The starting design is a 92-residue minibinder whose β-sheet lies against a helical face of its target, a Roadblock/LAMTOR2 domain-containing protein from a Candidatus Manganitrophaceae bacterium.

Target sequence: MTFQEHMDDVVKRVDGLAGAAIADSDGIIVEEYTNDTAVDLSMLVAEYGTLWSVAKQAGLACELGTASEFTIFTDKSILVLRMIKTGYFIVFVIHSEKSFGKARFYARIVAEDLVESLGL

Starting binder: SKKSKGVYTLEIISIKAENEEEALEKVVKLVKEWLDEQVPDEDNELDINIYIPGEEEPLEIGVYKFSDGEVKVWGNRNAKELRKEVKERLGL

Predicted complex (target, then binder):
Amino acid sequence: MTFQEHMDDVVKRVDGLAGAAIADSDGIIVEEYTNDTAVDLSMLVAEYGTLWSVAKQAGLACELGTASEFTIFTDKSILVLRMIKTGYFIVFVIHSEKSFGKARFYARIVAEDLVESLGL
Amino acid sequence: SKKSKGVYTLEIISIKAENEEEALEKVVKLVKEWLDEQVPDEDNELDINIYIPGEEEPLEIGVYKFSDGEVKVWGNRNAKELRKEVKERLGL
């Protein structure tokens, strides 16, 4: 099942889903899905993707290990970022706080399925 | 702001099991008991870390009960077979 096929289904199940992407740790998009054209996924991935390197440096300095997830609540949205194998991450952008649980679940499922299909 | 509805809860627990067969029995029992305790109209998550002697990394199972009554199960890469068996035992 492709990323687009996954997201066509997920958007029906996760109310307020604005977009999703898979990117590498340098912020280069591998896959993307946009439901709300006001969301700039390229900029979002580039900007928020920098959290991984910041967290890695902090984890090394504090001997706390590697970060695997970020959940970021802003005034307008919820961002769910999850590291997947080999320096890639998935991000979901949701405009409804009611959908956090489903967004968390589907981000995990889509990431897991695509790691296998992408050979990561 | 809208915390009176759509409340989300997350519970994280760790258990020990001697092997994957014991892990399955413990997880199924725990999940069934946990599901019975959840209230309607909430999204609830139970994350279970399962430690087996000799394994460097735990098995992880996530169980999601959504406000619409749906139940979903996730498992990390190490828990692919356990996830499948848990779903079967839960009728999912």
């Amino acid at each position: 099942m492709t990323f687009q096929e996954h997201m066509d289904d997920v958007v029906k199940r996760v109310d307020g889903l604005a977009g999703a992407a898979i990117a590498d740790s340098d912020g280069i998009i591998v896959e993307e899905y946009t439901n709300d054209t006001a969301v700039d996924l390229s900029m979002l991935v580039a900007e928020y993707g920098t959290l991984w390197s910041v967290a890695k440096q902090a984890g090394l300095a504090c001997e706390l290990g590697t970060a695997s997830e970020f959940t970021i609540f802003t005034d307008k949205s919820i961002l769910v970022l999850r590291m997947i194998k080999t320096g890639y991450f998935i991000v979901f952008v949701i405009h409804s706080e009611k959908s956090f649980g489903k967004a968390r679940f589907y981000a995990r499922i889509v990431a897991e399925d695509l790691v296998e299909s992408l050979g990561l | 702001s809208k915390k009176s509805k759509g409340v989300y809860t997350l519970e994280i627990i760790s258990i020990k099991a001697e092997n994957e067969e014991e892990a399955l029995e413990k997880v199924v029992k725990l999940v069934k008991e946990w599901l019975d305790e959840q209230v309607p109209d909430e999204d609830n998550e139970l994350d279970i870390n399962i430690y087996i002697p000799g394994e460097e990394e735990p098995l992880e199972i996530g169980v999601y009960k959504f406000s619409d009554g749906e139940v979903k199960v996730w498992g990390n890469r190490n828990a692919k077979e356990l996830r499948k068996e848990v779903k079967e035992r839960l009728g999912l």

The binder's Tyr64, Phe66 and Trp74 gather around the target's Phe105, while its Glu45 and Asp47 pair with the target's Arg104 and Arg108. All structures and outcomes here are computed, not measured.

Each mutant makes one swap in the baseline, the best design so far, and is carried forward only if it improves on it.

## G75I

Problem: The binder's Gly75, on strand 4, has no lasting target contact. What does a bulky isoleucine do here?

Solution: The prediction is essentially unchanged. Ile75 grazes the target's Glu112 and the binder shifts, trading some contacts for others.

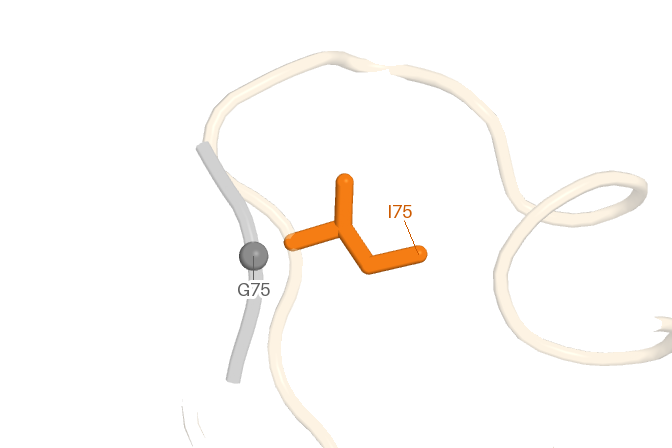
G75I, with no target residue near enough to draw; close-ups show the old side chain in gray, the new in orange and target residues in blue. In every panel, a dashed line is a polar contact in that particular model; the text counts only contacts that most of the models share.

## Y64Q

Problem: On strand 3, the binder's Tyr64 rests against the target's Phe105 and hydrogen-bonds to its Arg108. How does glutamine compare?

Solution: It brings a large predicted loss, with no reliable placement of the binder. A polar amide is probably a poor neighbour for the phenyl ring.

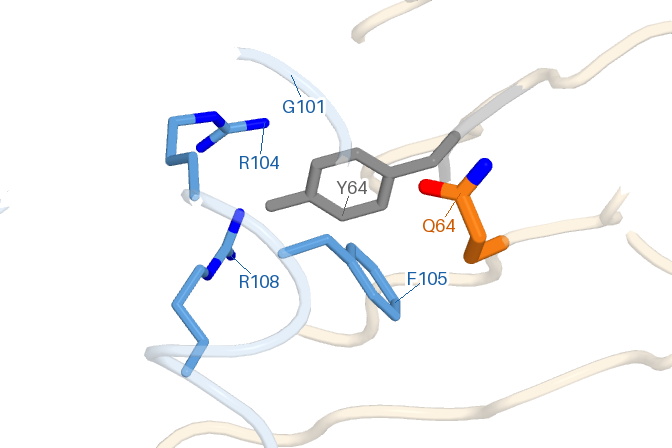
Y64Q with target Gly101, Arg104, Phe105 and Arg108.

## Y8M

Problem: The binder's Tyr8, on strand 1, touches the target's Phe100 and Gly101. What happens with methionine?

Solution: Predicted stability holds about level. Met8 meets the target's Phe100 and Arg104, and several salt bridges rearrange. The tyrosine ring seems dispensable.

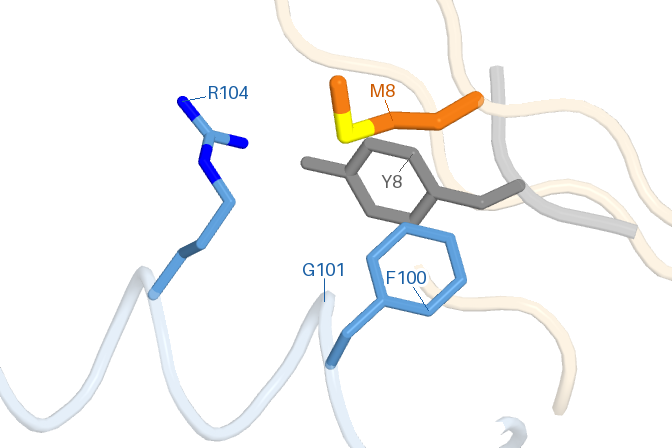
Y8M beside target Phe100, Gly101 and Arg104.

## Y64D

Problem: What if the binder's Tyr64, which contacts target Phe105 and Arg108, becomes aspartate?

Solution: This swap is predicted to destabilize the complex, and the docking becomes uncertain. Aspartate could in principle pair with arginine, but nonpolar contact with Phe105 likely matters more.

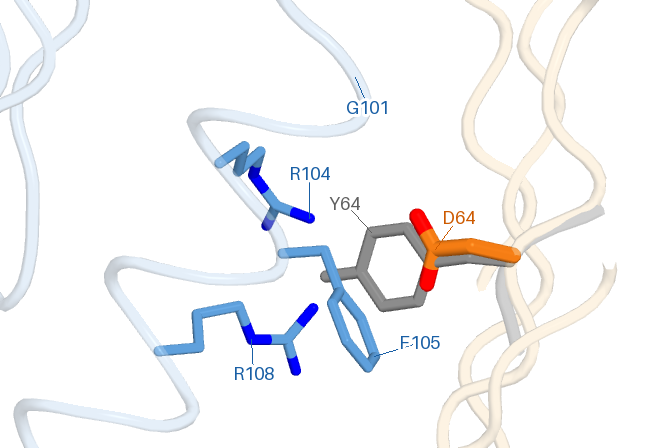
Y64D with target Gly101, Arg104, Phe105 and Arg108.

## D43L

Problem: The binder's Asp43, on strand 2, only brushes the target's Lys98 and Gly101. How does leucine fare?

Solution: The mutant suffers a large predicted loss and has no dependable binding mode. Such light contacts don't explain it, though a negative charge may be useful near the target's lysines.

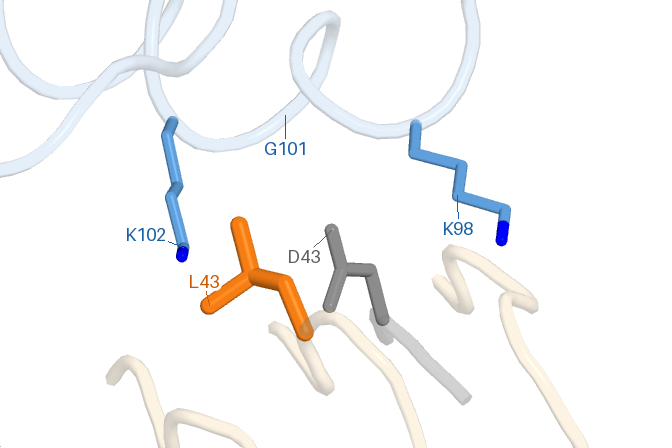
D43L near target Lys98, Gly101 and Lys102.

## W74E

Problem: On strand 4, the binder's Trp74 lies against the target's Phe105, Arg108 and Ile109. What does glutamate do in its place?

Solution: The result is a predicted loss, with the binder's position left in doubt. A small, charged group presumably cannot cover this patch as the broad indole ring does.

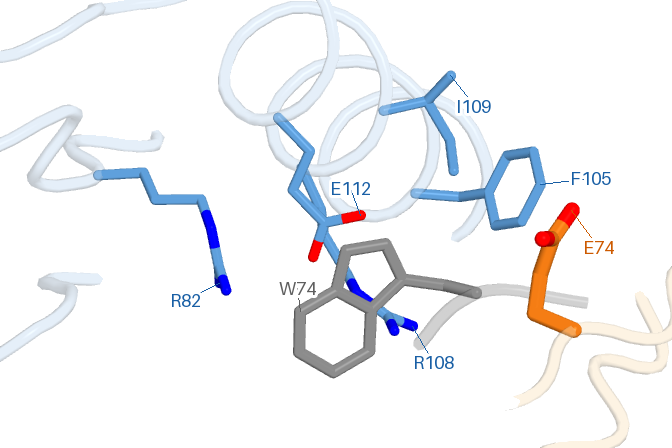
W74E among target Arg82, Phe105, Arg108, Ile109 and Glu112.

## W74L

Problem: Leucine keeps binder position 74 nonpolar. How does it compare with tryptophan against target Phe105, Arg108 and Ile109?

Solution: It is predicted to destabilize the complex severely, and no convincing arrangement emerges. Hydrophobicity alone appears insufficient without tryptophan's size and flat shape.

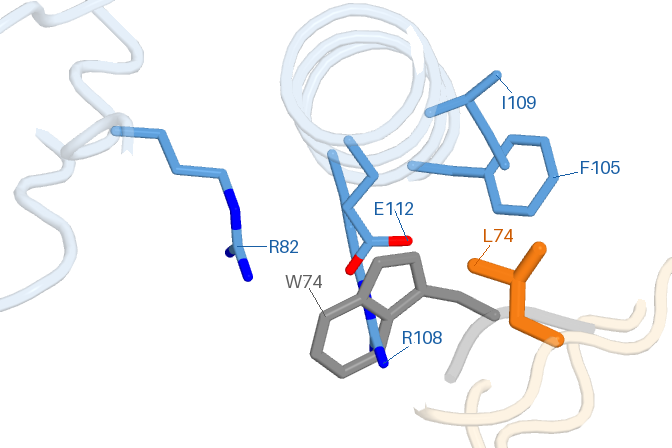
W74L among target Arg82, Phe105, Arg108, Ile109 and Glu112.

## E45V

Problem: The binder's Glu45, on strand 2, leans on the target's Arg104 and forms salt bridges with it and Arg108. What follows from a swap to valine?

Solution: A predicted loss follows. Val45 makes only glancing contact with the target's Gly101 and Arg104. Valine suits strands, but the missing charge probably outweighs that.

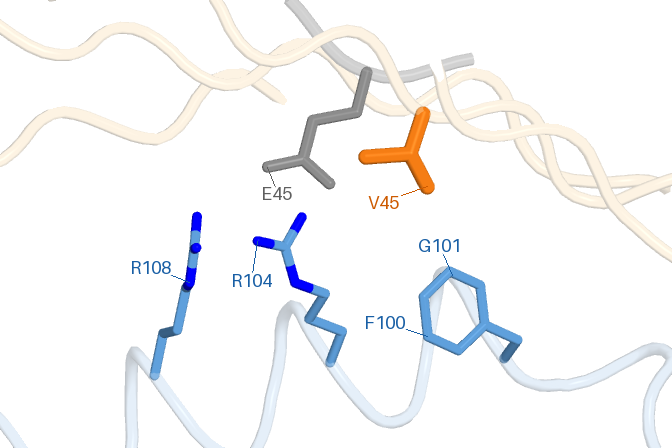
E45V with target Phe100, Gly101, Arg104 and Arg108.

## Y64M

Problem: The binder's Tyr64 offers a ring to target Phe105 and a hydrogen bond to target Arg108. How does methionine do?

Solution: It delivers a large predicted gain and becomes the baseline. Met64 gives up the hydrogen bond and nestles against the target's Lys102 and Phe105. Binder Asp43 gains a salt bridge to Lys102, while binder Glu45 loses its bridge to Arg108 and meets Phe105.

Given the losses with glutamine and aspartate, this position seems to need nonpolar contact, and a flexible chain may let the sheet settle better than a rigid ring does.

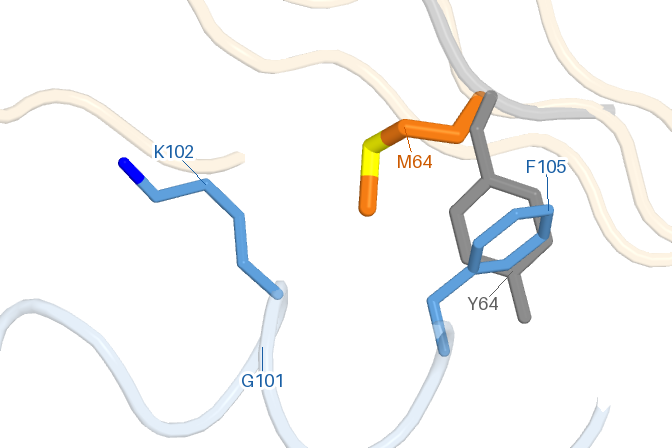
Y64M with target Gly101, Lys102 and Phe105, the old binder laid onto the new pose.

## E37K

Problem: The binder's Glu37, in helix 1, makes no sustained contact with the target. What does reversing its charge do?

Solution: The swap is predicted to stabilize the complex, so the baseline now carries Y64M and E37K. Lys37 has no lasting target contact either, which leaves the gain unexplained by the interface.

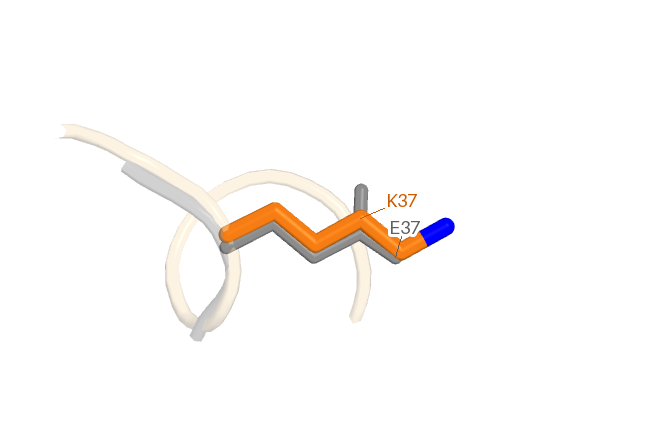
E37K, with no target residue near enough to draw.

## W74F

Problem: In this baseline, binder Trp74 covers target Phe105, Arg108 and Ile109 and hydrogen-bonds to the Arg108 backbone. How does phenylalanine compare?

Solution: The smaller ring gives a predicted loss. Phe74 touches the same residues plus the target's Glu112, but cannot make the hydrogen bond. With glutamate and leucine also falling short, the indole's breadth and its NH group may both count.

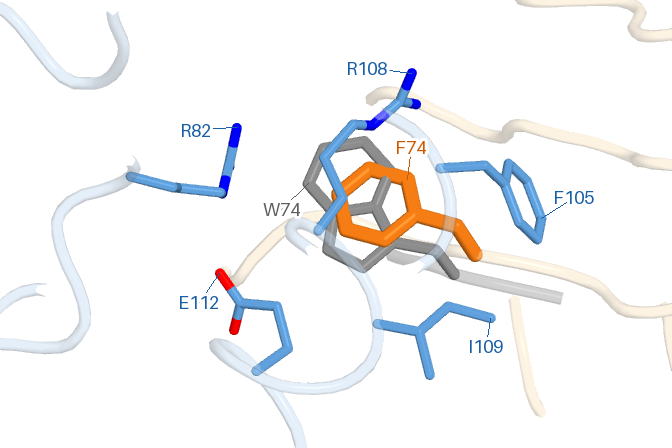
W74F among target Arg82, Phe105, Arg108, Ile109 and Glu112.

## E45I

Problem: Binder Glu45 now forms a salt bridge with target Arg104 and touches target Phe105. What does isoleucine make of this spot?

Solution: The predicted loss is large. Ile45 contacts the target's Gly101 and Phe105, but the salt bridge is gone, as is a distant one from binder Arg83 to target Asp113. As with valine, a branched nonpolar residue seems a poor exchange for the acid.

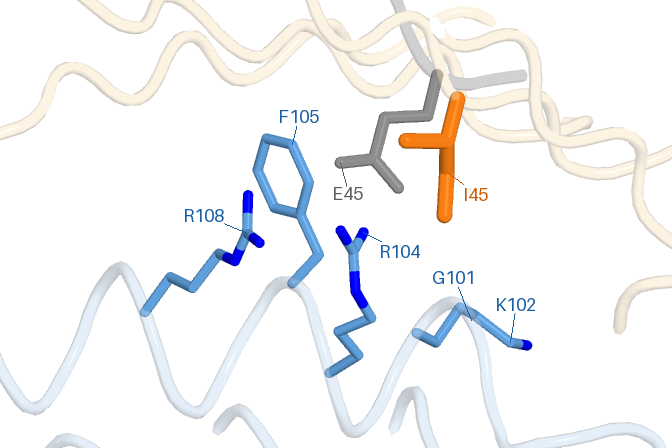
E45I with target Gly101, Lys102, Arg104, Phe105 and Arg108.

## R77V

Problem: From a loop, the binder's Arg77 hydrogen-bonds to the backbone of target Ile84, pairs with target Glu112 and touches target Val115. What happens with valine?

Solution: Valine is predicted to destabilize the complex. It merely skims Glu112, probably because it lacks arginine's reach and charged, hydrogen-bonding tip.

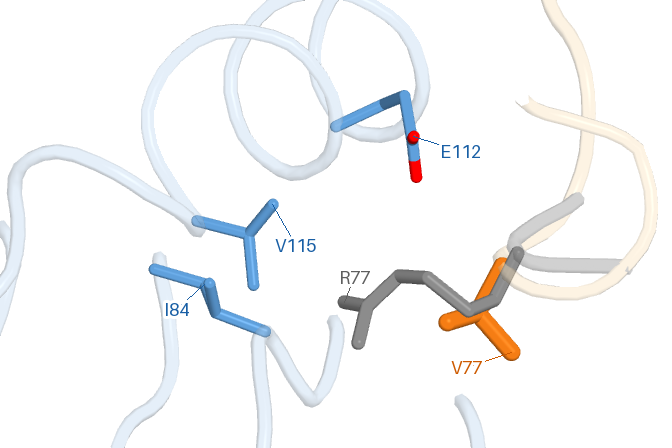
R77V beside target Ile84, Glu112 and Val115.

## R83K

Problem: The binder's Arg83, in helix 2, forms a salt bridge with the target's Asp113. Is lysine equivalent?

Solution: Despite the matching charge, this is a predicted loss. Lys83 misses Asp113 and just brushes target Glu112, while binder Arg77 loses its own bridge to Glu112. Arginine's longer, forked side chain likely fits the geometry better.

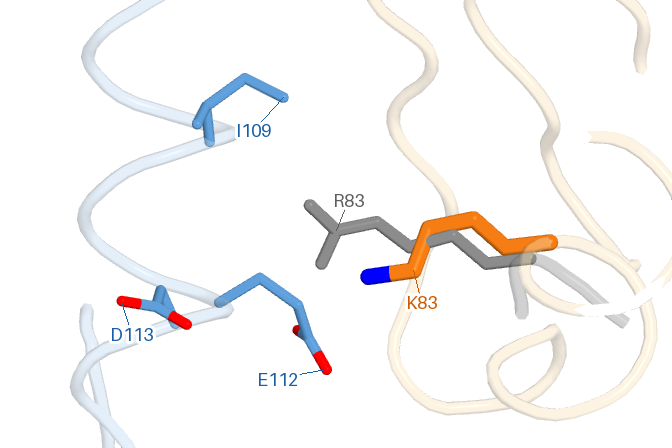
R83K near target Ile109, Glu112 and Asp113.

## Y8D

Problem: Binder Tyr8 now touches only the target's Gly101. What does aspartate do there?

Solution: There is no clear predicted change, and the baseline keeps tyrosine. Asp8 has no persistent target contact, but binder Gly6 and Val7 take up contact with Gly101, perhaps compensating. Together with the methionine mutant, this suggests a tolerant position.

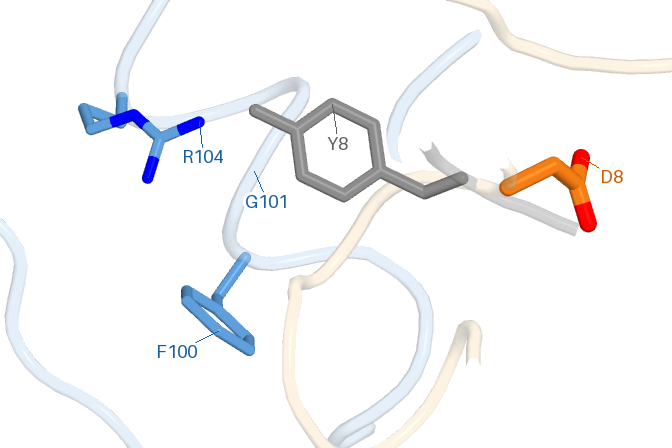
Y8D beside target Phe100, Gly101 and Arg104.

## F66M

Problem: On strand 3, binder Phe66 sits against the target's Arg13, Lys102 and Tyr106. How does methionine fare here?

Solution: This mutant is predicted to destabilize the complex sharply. Met66 retains only the Tyr106 contact. A broad ring is probably needed to span all three partners, so what suits position 64 does not transfer.

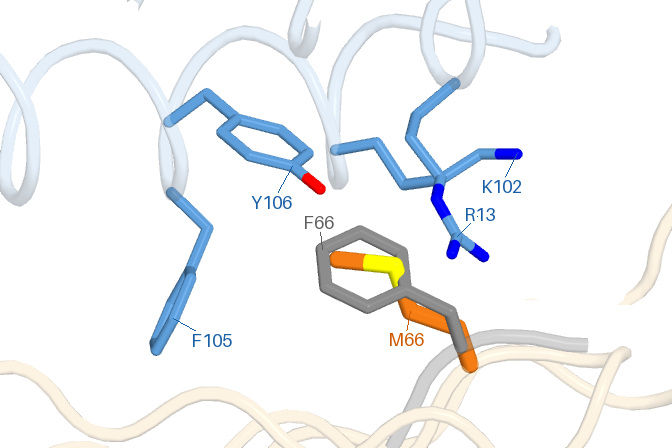
F66M with target Arg13, Lys102, Phe105 and Tyr106.

## G75D

Problem: In this baseline, binder Gly75 lightly touches the target's Glu112. What comes of a swap to aspartate?

Solution: A large predicted loss results, with no trustworthy pose. Isoleucine was tolerated here in the starting design, so repulsion from Glu112 is a likelier cause than bulk alone.

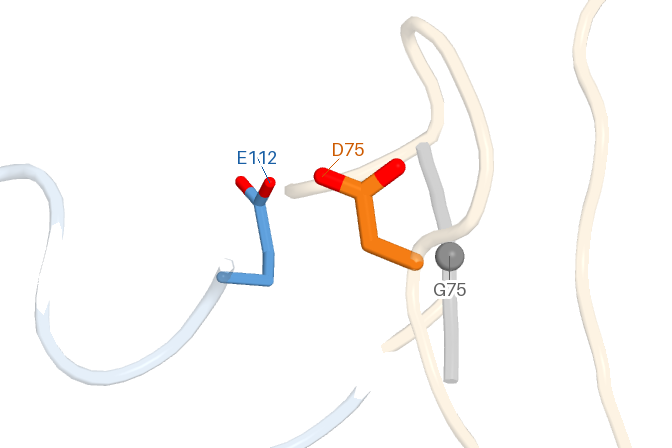
G75D near target Glu112, the mutant laid onto the baseline's pose.

## The final design

The best design carries Y64M and E37K. It shows a large predicted gain over the start, and its interface is modelled with confidence.

Final binder: SKKSKGVYTLEIISIKAENEEEALEKVVKLVKEWLDKQVPDEDNELDINIYIPGEEEPLEIGVMKFSDGEVKVWGNRNAKELRKEVKERLGL

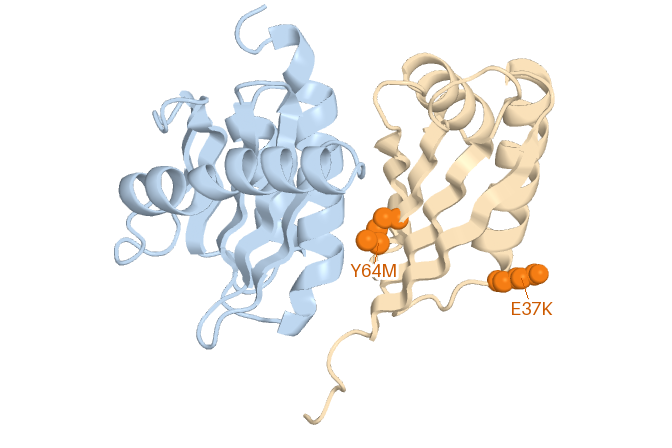
The final complex, with the target in pale blue, the binder in pale orange and the changed side chains as orange spheres.

## What this target wants

The predictions favor a close-fitting nonpolar centre over the target's Phe105, Tyr106 and Ile109. On the binder, that means flexible methionine at 64, phenylalanine at 66 and tryptophan at 74, which also bonds to the target's backbone. Polar residues at 64 and smaller side chains at 66 or 74 are disfavored.

Around that centre, the predictions favor complementary charges. The binder's Asp43, Glu45 and Asp47 face the target's Lys102, Arg104 and Arg108, although position 47 was never varied. The binder's Arg77 and Arg83 reach the target's Glu112 and Asp113. Avoid nonpolar swaps at 43, 45 and 77, lysine at 83, and aspartate at 75. Binder position 8 appears forgiving, and lysine at 37 is favored for reasons the contacts do not reveal.